# Single changes in an antibody Fv against a Pseudomonadota cytoplasmic protein

The target was a cytoplasmic protein from Pseudomonadota, or possibly one domain of it.

Target sequence: MKPEDLHRLVTMQMPYGKYKGRLLADLPGNYLNWFAREGFPPGEIGRLLALMQELDHNGLKPLLDPLRVPGQR

Starting Fv, with heavy (HC) and light (LC) chains each numbered sequentially: VH: QVQLVQSGAEVKKPGSSVKVSCKASGYTFTSYAIHWVRQAPGQGLEWMGIIFTLVRLTYYNQRFKGRVTITADESTSTAYMELSSLRSEDTAVYYCARTGGYEPVLLYWGQGTLVTVSS VL: DIVMTQTPLSLSVTPGQPASISCRSSQSLLAANGDTLLHWYLQKPGQSPQLLIYKVSNRASGVPDRFSGSGSGTDFTLKISRVEAEDVGVYYCMQSQLLPYTFGQGTKLEIK

A model of the two together, with the target as the first chain:
Amino acid sequence: MKPEDLHRLVTMQMPYGKYKGRLLADLPGNYLNWFAREGFPPGEIGRLLALMQELDHNGLKPLLDPLRVPGQR
Amino acid sequence: QVQLVQSGAEVKKPGSSVKVSCKASGYTFTSYAIHWVRQAPGQGLEWMGIIFTLVRLTYYNQRFKGRVTITADESTSTAYMELSSLRSEDTAVYYCARTGGYEPVLLYWGQGTLVTVSS
Amino acid sequence: DIVMTQTPLSLSVTPGQPASISCRSSQSLLAANGDTLLHWYLQKPGQSPQLLIYKVSNRASGVPDRFSGSGSGTDFTLKISRVEAEDVGVYYCMQSQLLPYTFGQGTKLEIK
């Protein structure tokens, strides 16, 4: 994992599923936990979902706030 | 019962390194981040860094300028903090602490490890 | 870095009397989700710090109701309605809005 992966959480959109089009940083915790129980997808998307799940579970979503692009909500 | 048990006190010479361990029990180690905080004698608390124990991502307080390295060993449920190029002002009690889960607080603390740096 | 400033740095209180500790941050501690990320810790003599109040006003488990917290934005207060002997120690405010987490300088509470 690299520091630039945090930037991807606030720029990359979920490519499929119930929350397709939503930023990874804005995915609900119960959705992230579902991946944690069932398995994260292969590749970059799964790696970033695991990072997001760990940030969320540890109450560290606010680390992403300075990285967000204004108006991207 | 969540418990963080740290390694024992150390006496070090200036210029050397110290590695403090923090063994976790009573919970799933990779579910919670571990922070390190230090306190010089008679002084306040200073946050040193965090490790996300599942993905191994680390963040450090820039005051330490690359002298601090935080690692974790999932197989032993143990986090480590190594401070290099020790100076006398690094004499302090070093704490590990676990987050409170979704609340971004330092909820469970280790007992502390005194590191004394003297010639 | 967010600077946390506590006042007073030392407080001597007669048992049964109230105490008040102020903490000011150099920038707002209001997060995007509406939480205010200001917390209070107590470090009793010879012990590790322990969480006392989180998110301004929420008492941690086992903390007596004589402890209360208030404030918003950049200005925060911890109050003890009736100080007891077991309350001696150093009180720290902490912010978790940004890394590095930062603490106030501490307020040492003593019994007169």
């Amino acid at each position: 994992m690299k520091p630039e992966d945090l930037h991807r959480l606030v720029t990359m959109q979920m490519p499929y599923g119930k929350y397709k089009g939503r930023l990874l940083a804005d995915l609900p915790g119960n959705y992230l936990n579902w991946f944690a129980r069932e398995g994260f997808p292969p590749g970059e998307i799964g790696r970033l979902l695991a990072l997001m799940q760990e940030l969320d579970h540890n109450g560290l979503k606010p680390l992403l706030d300075p990285l967000r692009v204004p108006g991207q909500r | 019962q969540v418990q963080l048990v740290q390694s024992g006190a150390e006496v070090k010479k200036p210029g050397s390194s110290v590695k403090v361990s923090c063994k976790a029990s009573g919970y799933t180690f990779t579910s919670y981040a571990i922070h390190w905080v230090r306190q010089a004698p008679g002084q306040g608390l200073e946050w040193m860094g965090i490790i996300f124990t599942l993905v191994r991502l680390t963040y450090y307080n820039q005051r330490f300028k690359g002298r601090v390295t935080i690692t974790a060993d999932e197989s032993t449920s143990t986090a480590y903090m190594e401070l290099s190029s020790l100076r006398s002002e690094d004499t302090a009690v070093y704490y590990c602490a676990r987050t409170g889960g979704y609340e971004p607080v330092l909820l469970y603390w280790g007992q502390g490890t005194l590191v004394t740096v003297s010639s | 870095d967010i600077v946390m400033t506590q006042t007073p740095l030392s407080l001597s209180v007669t048992p049964g009397q109230p105490a008040s500790i102020s903490c000011r941050s150099s920038q707002s501690l209001l997060a995007a989700n509406g939480d205010t990320l200001l917390h209070w810790y107590l470090q009793k003599p010879g012990q590790s710090p322990q969480l006392l109040i989180y998110k301004v006003s929420n008492r941690a488990s086992g903390v007596p109701d004589r402890f209360s917290g208030s404030g918003s934005g950049t200005d925060f207060t911890l109050k003890i309605s009736r100080v007891e002997a077991e309350d001696v120690g150093v009180y720290y405010c902490m912010q978790s809005q940004l890394l590095p987490y930062t603490f106030g300088q501490g307020t040492k509470l003593e019994i007169k």

All structures and binding outcomes described here were computed rather than measured.

Step 1. HC P104H was predicted to impair binding. In the starting design, which served as the parent sequence, this CDR-H3 proline lay against target G59. With histidine, the Fv could not be placed reliably on the target. Glycine lets a neighbour come very close to the backbone, so a compact proline probably fitted where a larger, polar ring did not. The proline may also have stiffened the loop, and it was kept.

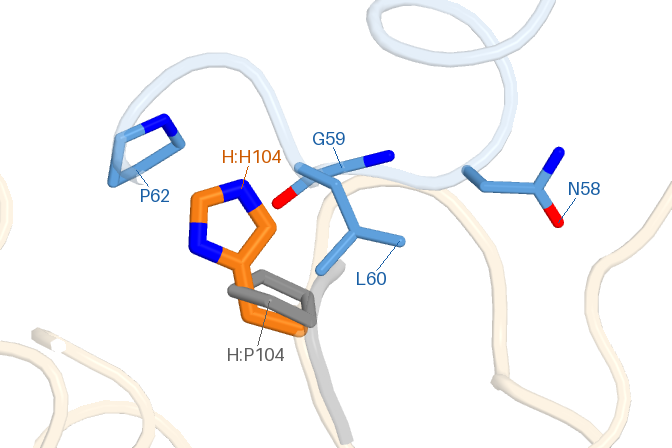
HC P104H laid onto the parent pose, with the old side chain in gray, the new one in orange and target N58, G59, L60 and P62 in blue. These views use one predicted model apiece and draw its polar contacts as dashes; the text goes by what most predictions agree on, which may be fewer bonds.

Step 2. The change HC Y32Q impaired predicted binding and was dropped. The CDR-H1 tyrosine had only grazed target H57 and N58, yet the glutamine variant gave no well-defined complex. Such light contacts hardly explained the loss, although the ring may have helped to shape its own loop.

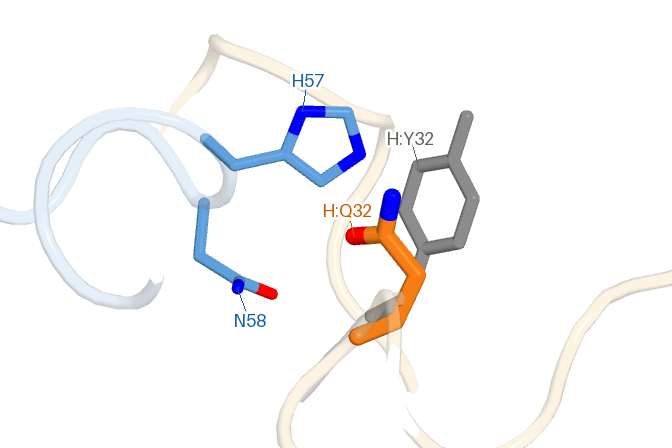
HC Y32Q beside target H57 and N58.

Step 3. With HC Y59H, binding was predicted to be impaired, so the tyrosine stayed. It sat in CDR-H2 at the edge of the interface, just brushing target P3, and histidine left the binding mode uncertain. That marginal contact offered no clear reason for the result.

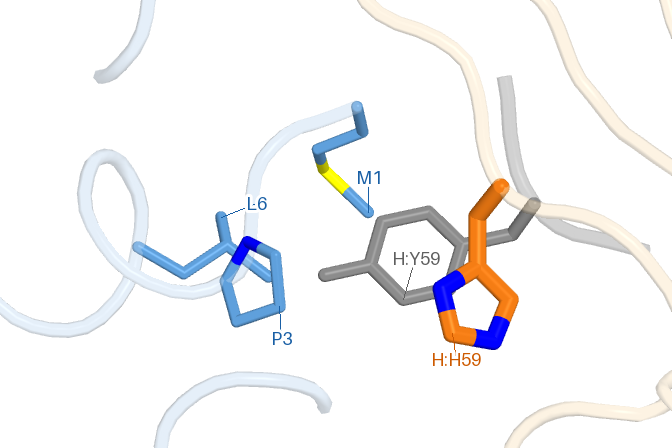
HC Y59H with target M1, P3 and L6.

Step 4. LC L98F left predicted binding about the same and was not carried forward. The CDR-L3 leucine had rested on target P66, whereas phenylalanine made no consistent contact with the target. Since the packing on P66 could go without evident cost, it probably contributed little.

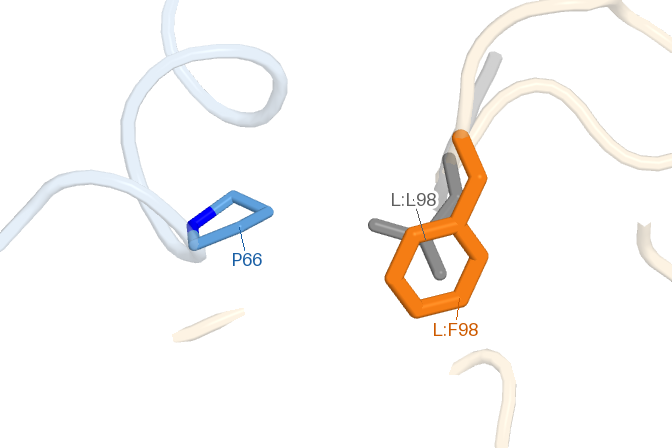
LC L98F near target P66.

Step 5. HC Y102M was predicted to impair binding and was set aside. This CDR-H3 tyrosine packed against target D56 and H57, while its backbone hydrogen-bonded to that of H57. The methionine variant had no dependable pose. Methionine has the same backbone groups, so the likely loss was the broad, rigid ring, which a flexible side chain imitates poorly.

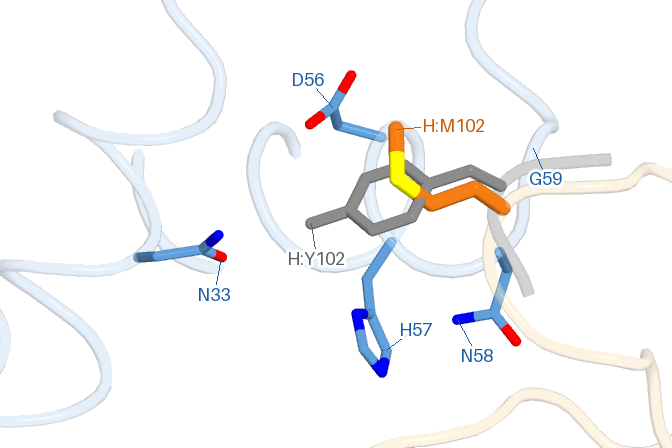
HC Y102M with target N33, D56, H57, N58 and G59.

Step 6. At the same position, HC Y102Q impaired predicted binding. In place of the tyrosine's defined contacts with target D56 and H57, there was only an uncertain complex. Glutamine offers hydrogen-bonding groups that methionine lacks, but polarity seemed no better a substitute for the ring. The parent sequence kept its tyrosine.

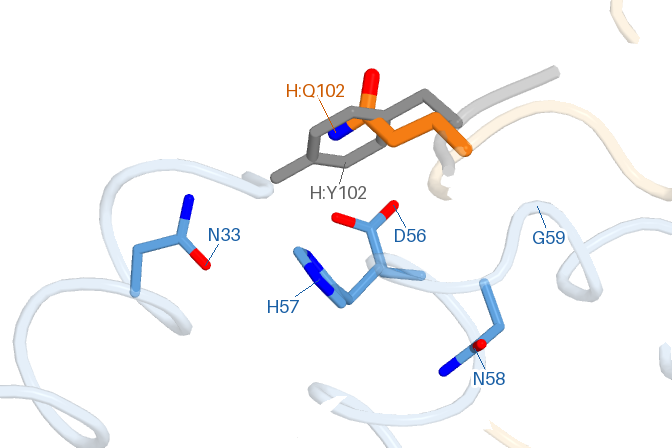
HC Y102Q shown against target N33 and the stretch from D56 to G59.

Step 7. HC Y32F made no appreciable difference to predicted binding and was not adopted. Phenylalanine packed against target H57, which tyrosine had only skimmed, while the backbone hydrogen bond from HC G101 to target G59 was lost. Read alongside step 2, this suggested that the position needed its aromatic ring and could spare the hydroxyl.

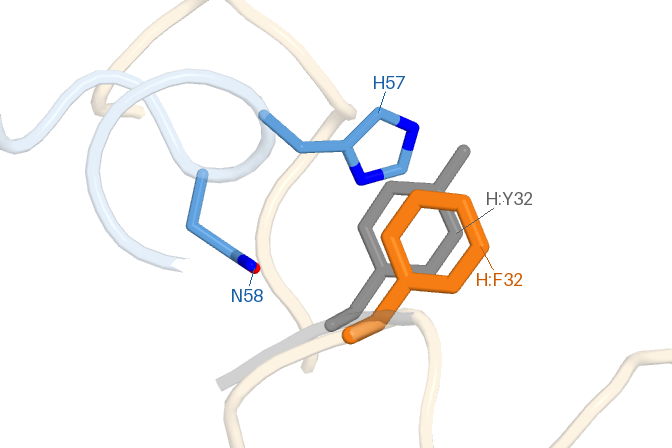
HC Y32F next to target H57 and N58.

Step 8. For LC L98D the prediction was impaired binding, and leucine was retained. No reliable complex emerged with aspartate. Losing the leucine's contact with target P66 was unlikely to be the whole cause, because phenylalanine had lost it harmlessly. More plausibly, a negative charge was costly to desolvate here, or was repelled by nearby target D65.

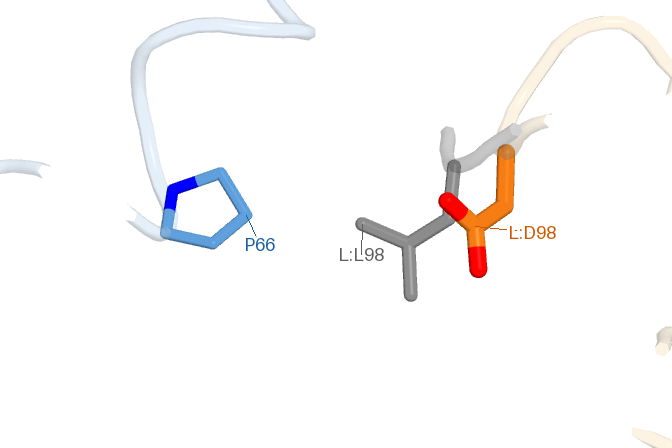
LC L98D with target P66.

Step 9. LC L98W was predicted to leave binding essentially unchanged. Tryptophan lay on target P66 as leucine had, and the backbone bond between HC G101 and target G59 dropped out. The position thus appeared to accept large hydrophobic side chains without rewarding the extra bulk. The parent sequence stood.

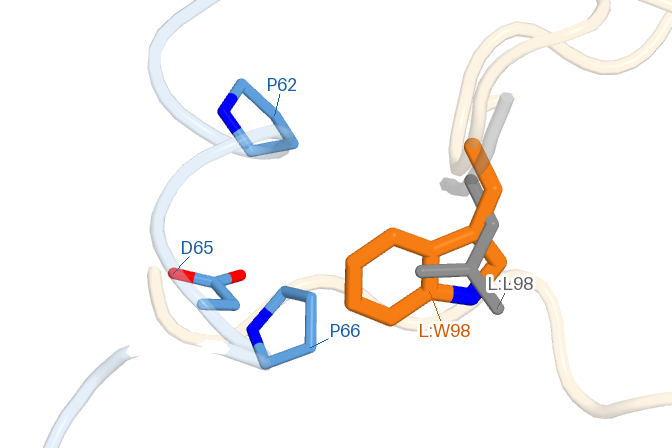
LC L98W alongside target P62, D65 and P66.

Step 10. HC F52W, in CDR-H2, was predicted to impair binding and was discarded. Phenylalanine nestled against target E54, L55 and L60, and the tryptophan variant could not be positioned with confidence. A site bounded by those residues may have had room for a phenyl ring but not for the larger indole.

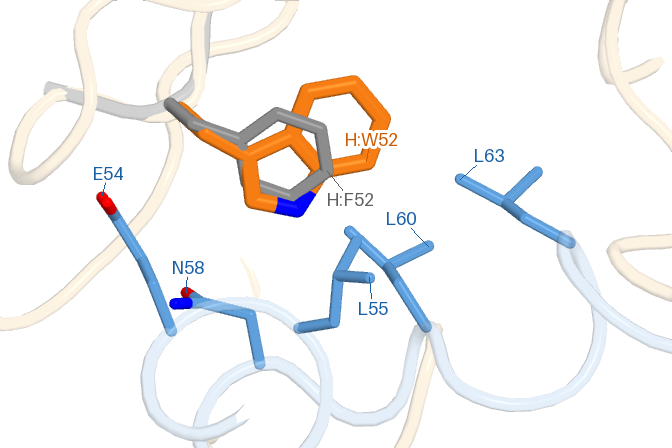
HC F52W laid onto the parent pose, with target E54, L55, N58, L60 and L63.

Step 11. Predicted binding was impaired by HC V55K, which was not kept. The CDR-H2 valine touched target M1, A50 and L51, and its backbone hydrogen-bonded to target E54. Lysine might in principle have paired with that glutamate, but the variant settled into no convincing pose. A long, charged side chain was probably hard to accommodate so close to the target helix.

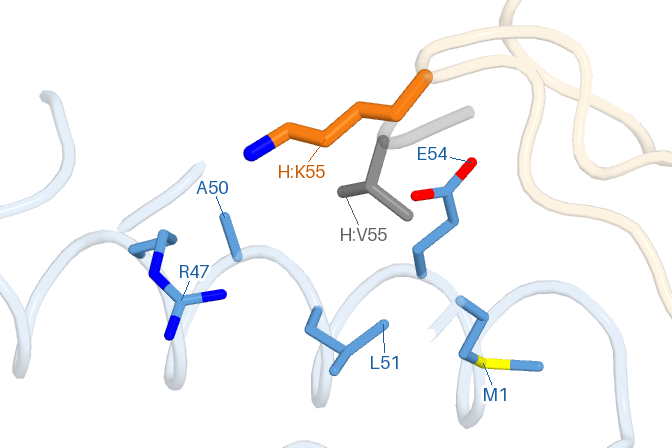
HC V55K among target M1, R47, A50, L51 and E54.

Step 12. LC A32S was about neutral for predicted binding, so alanine remained. The CDR-L1 alanine had scarcely reached target D65, and serine formed a hydrogen bond to it. A bond at the rim of an interface often just replaces bonds to water, which may be why it brought no clear gain.

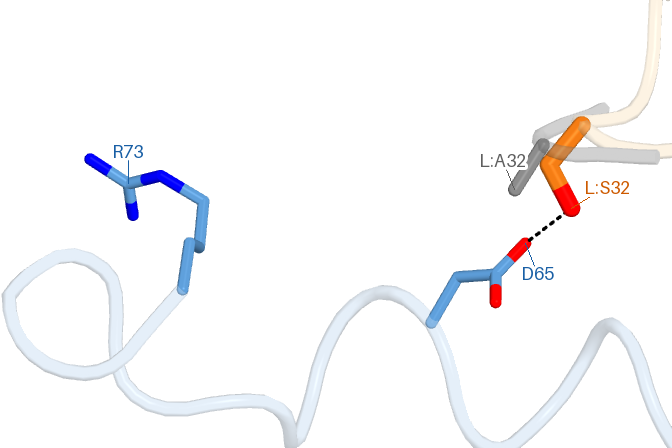
LC A32S with target D65 and R73.

Step 13. With HC S31H, predicted binding stayed much as it was, and the change was not taken up. The backbone hydrogen bond from this CDR-H1 position switched from target N58 to H57, and HC G101 lost its backbone bond to target G59. Both serine and histidine engaged the target through the main chain, which may explain the indifference to the side chain.

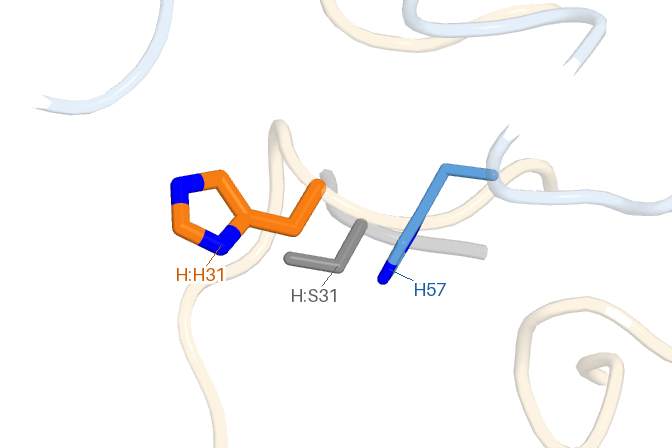
HC S31H beside target H57.

Step 14. HC V55T was predicted to improve binding, and the variant became the parent sequence. Threonine kept the valine's contact with target A50 and its backbone bond to E54. It gave up M1 and L51, but packed against E54 and added a side-chain hydrogen bond to it. Nearby, HC F52 gained contact with target M1, and HC L54 with target F40 and E54, while HC S31 lost its backbone bond to target N58. Unlike lysine, threonine has nearly the shape of valine, so the benefit probably came from offering the carboxylate a hydroxyl without adding bulk.

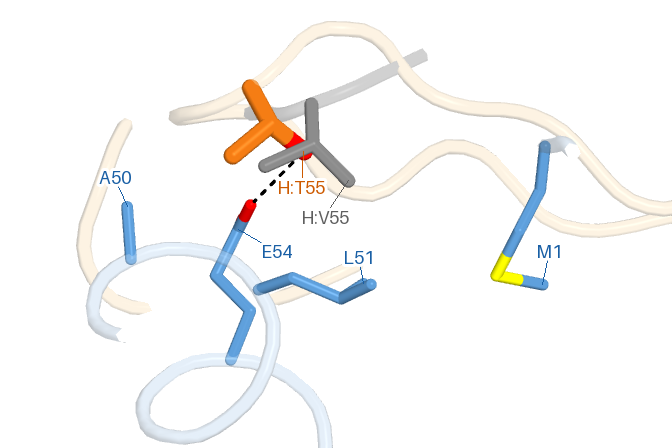
HC V55T with target M1, A50, L51 and E54.

Step 15. On that new parent sequence, HC Y102I impaired predicted binding and was dropped. Isoleucine preserved the backbone bond to target H57, but lost the packing on D56 and H57 and a hydrogen bond that the tyrosine made to target N33 in this parent. Together with the methionine and glutamine results, this pointed to the tyrosine side chain itself as important.

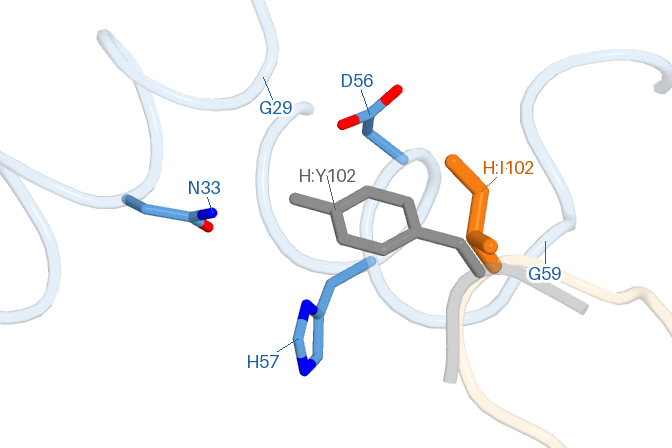
HC Y102I with target G29, N33, D56, H57 and G59.

Step 16. LC Y101F improved predicted binding and joined HC V55T in the parent sequence. Both rings packed from CDR-L3 onto target L60. Elsewhere, LC A31 gained contact with target P62 and LC A32 with target D65, while LC L99 lost a contact with target L60. Removing the hydroxyl may have spared the cost of burying a polar group beside a leucine, or let the light chain settle a little differently.

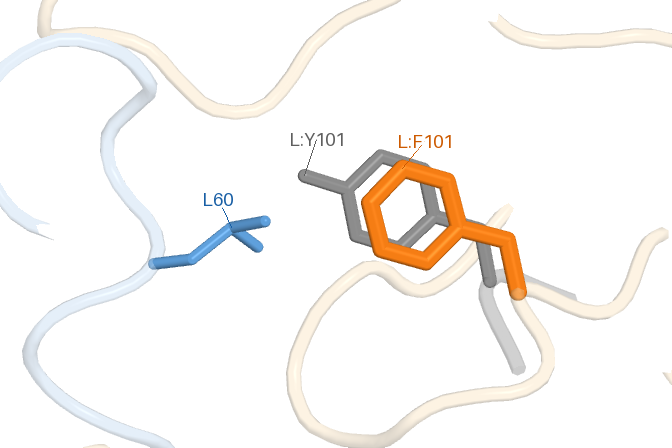
LC Y101F against target L60.

Step 17. The change LC Q97R was predicted to improve binding and was carried forward. The CDR-L3 glutamine had made only glancing contact with target L63. Arginine lay against target D65, formed a salt bridge with it and hydrogen-bonded to the backbone of target P62. Packing was lost between HC A33 and target N58, and between LC A32 and target D65. The arginine's reach and positive charge, well suited to an aspartate and a backbone carbonyl, apparently outweighed those losses.

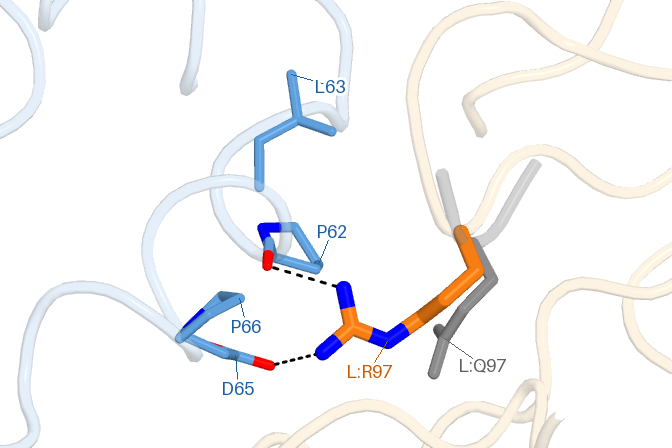
LC Q97R with target P62, L63, D65 and P66.

Step 18. HC T53L had no clear effect on predicted binding, and threonine was kept. Either residue hydrogen-bonded to target E54 through its backbone, so this CDR-H2 side chain probably mattered little to the contact. HC Y102 gained a hydrogen bond to target H57 without evident benefit.

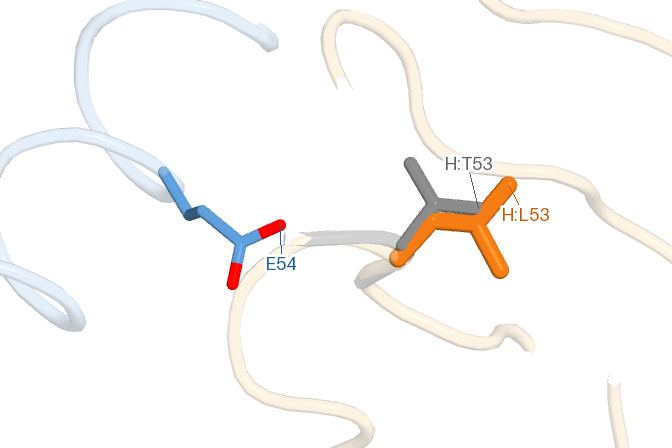
HC T53L near target E54.

The best design overall carried HC V55T + LC Y101F + LC Q97R and was predicted to bind far better than the start, with a confidently modelled interface.

Final sequence: VH: QVQLVQSGAEVKKPGSSVKVSCKASGYTFTSYAIHWVRQAPGQGLEWMGIIFTLTRLTYYNQRFKGRVTITADESTSTAYMELSSLRSEDTAVYYCARTGGYEPVLLYWGQGTLVTVSS VL: DIVMTQTPLSLSVTPGQPASISCRSSQSLLAANGDTLLHWYLQKPGQSPQLLIYKVSNRASGVPDRFSGSGSGTDFTLKISRVEAEDVGVYYCMQSRLLPFTFGQGTKLEIK

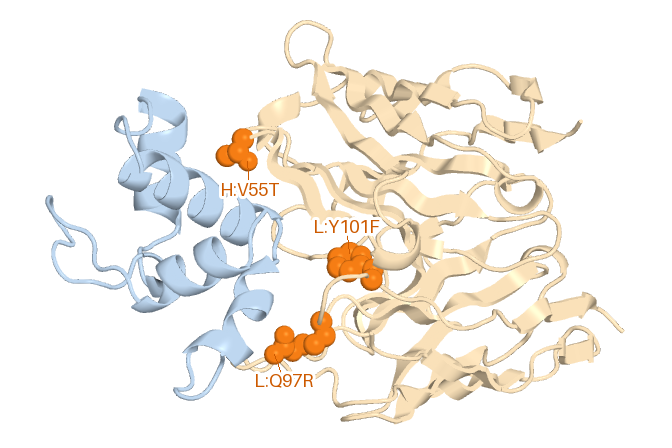
The whole final complex, with the target in pale blue, the binder in pale orange and the side chains changed by HC V55T + LC Y101F + LC Q97R as orange spheres.

The predictions favored a binder that gripped the target from E54 to D65. Target E54 took backbone hydrogen bonds from HC T53, L54 and T55, and the best side chain tried at HC 55 was small and bore a hydroxyl. Target H57, N58 and G59 were held by backbone bonds from CDR-H1 and CDR-H3, supported by an aromatic ring at HC 32, tyrosine at HC 102 and proline at HC 104. The hydrophobic surface around target L60 was best served by phenylalanine at both HC 52 and LC 101, and target D65 by arginine at LC 97.

The predictions disfavored non-aromatic replacements at HC 32 and HC 102, tryptophan at HC 52, lysine at HC 55, histidine at HC 59 or HC 104, and aspartate at LC 98. Larger side chains at HC 31, HC 53 and LC 98 were tolerated but earned nothing. On the whole, they favored preserving the shapes of the central side chains and giving target E54 and D65 polar partners of the right length.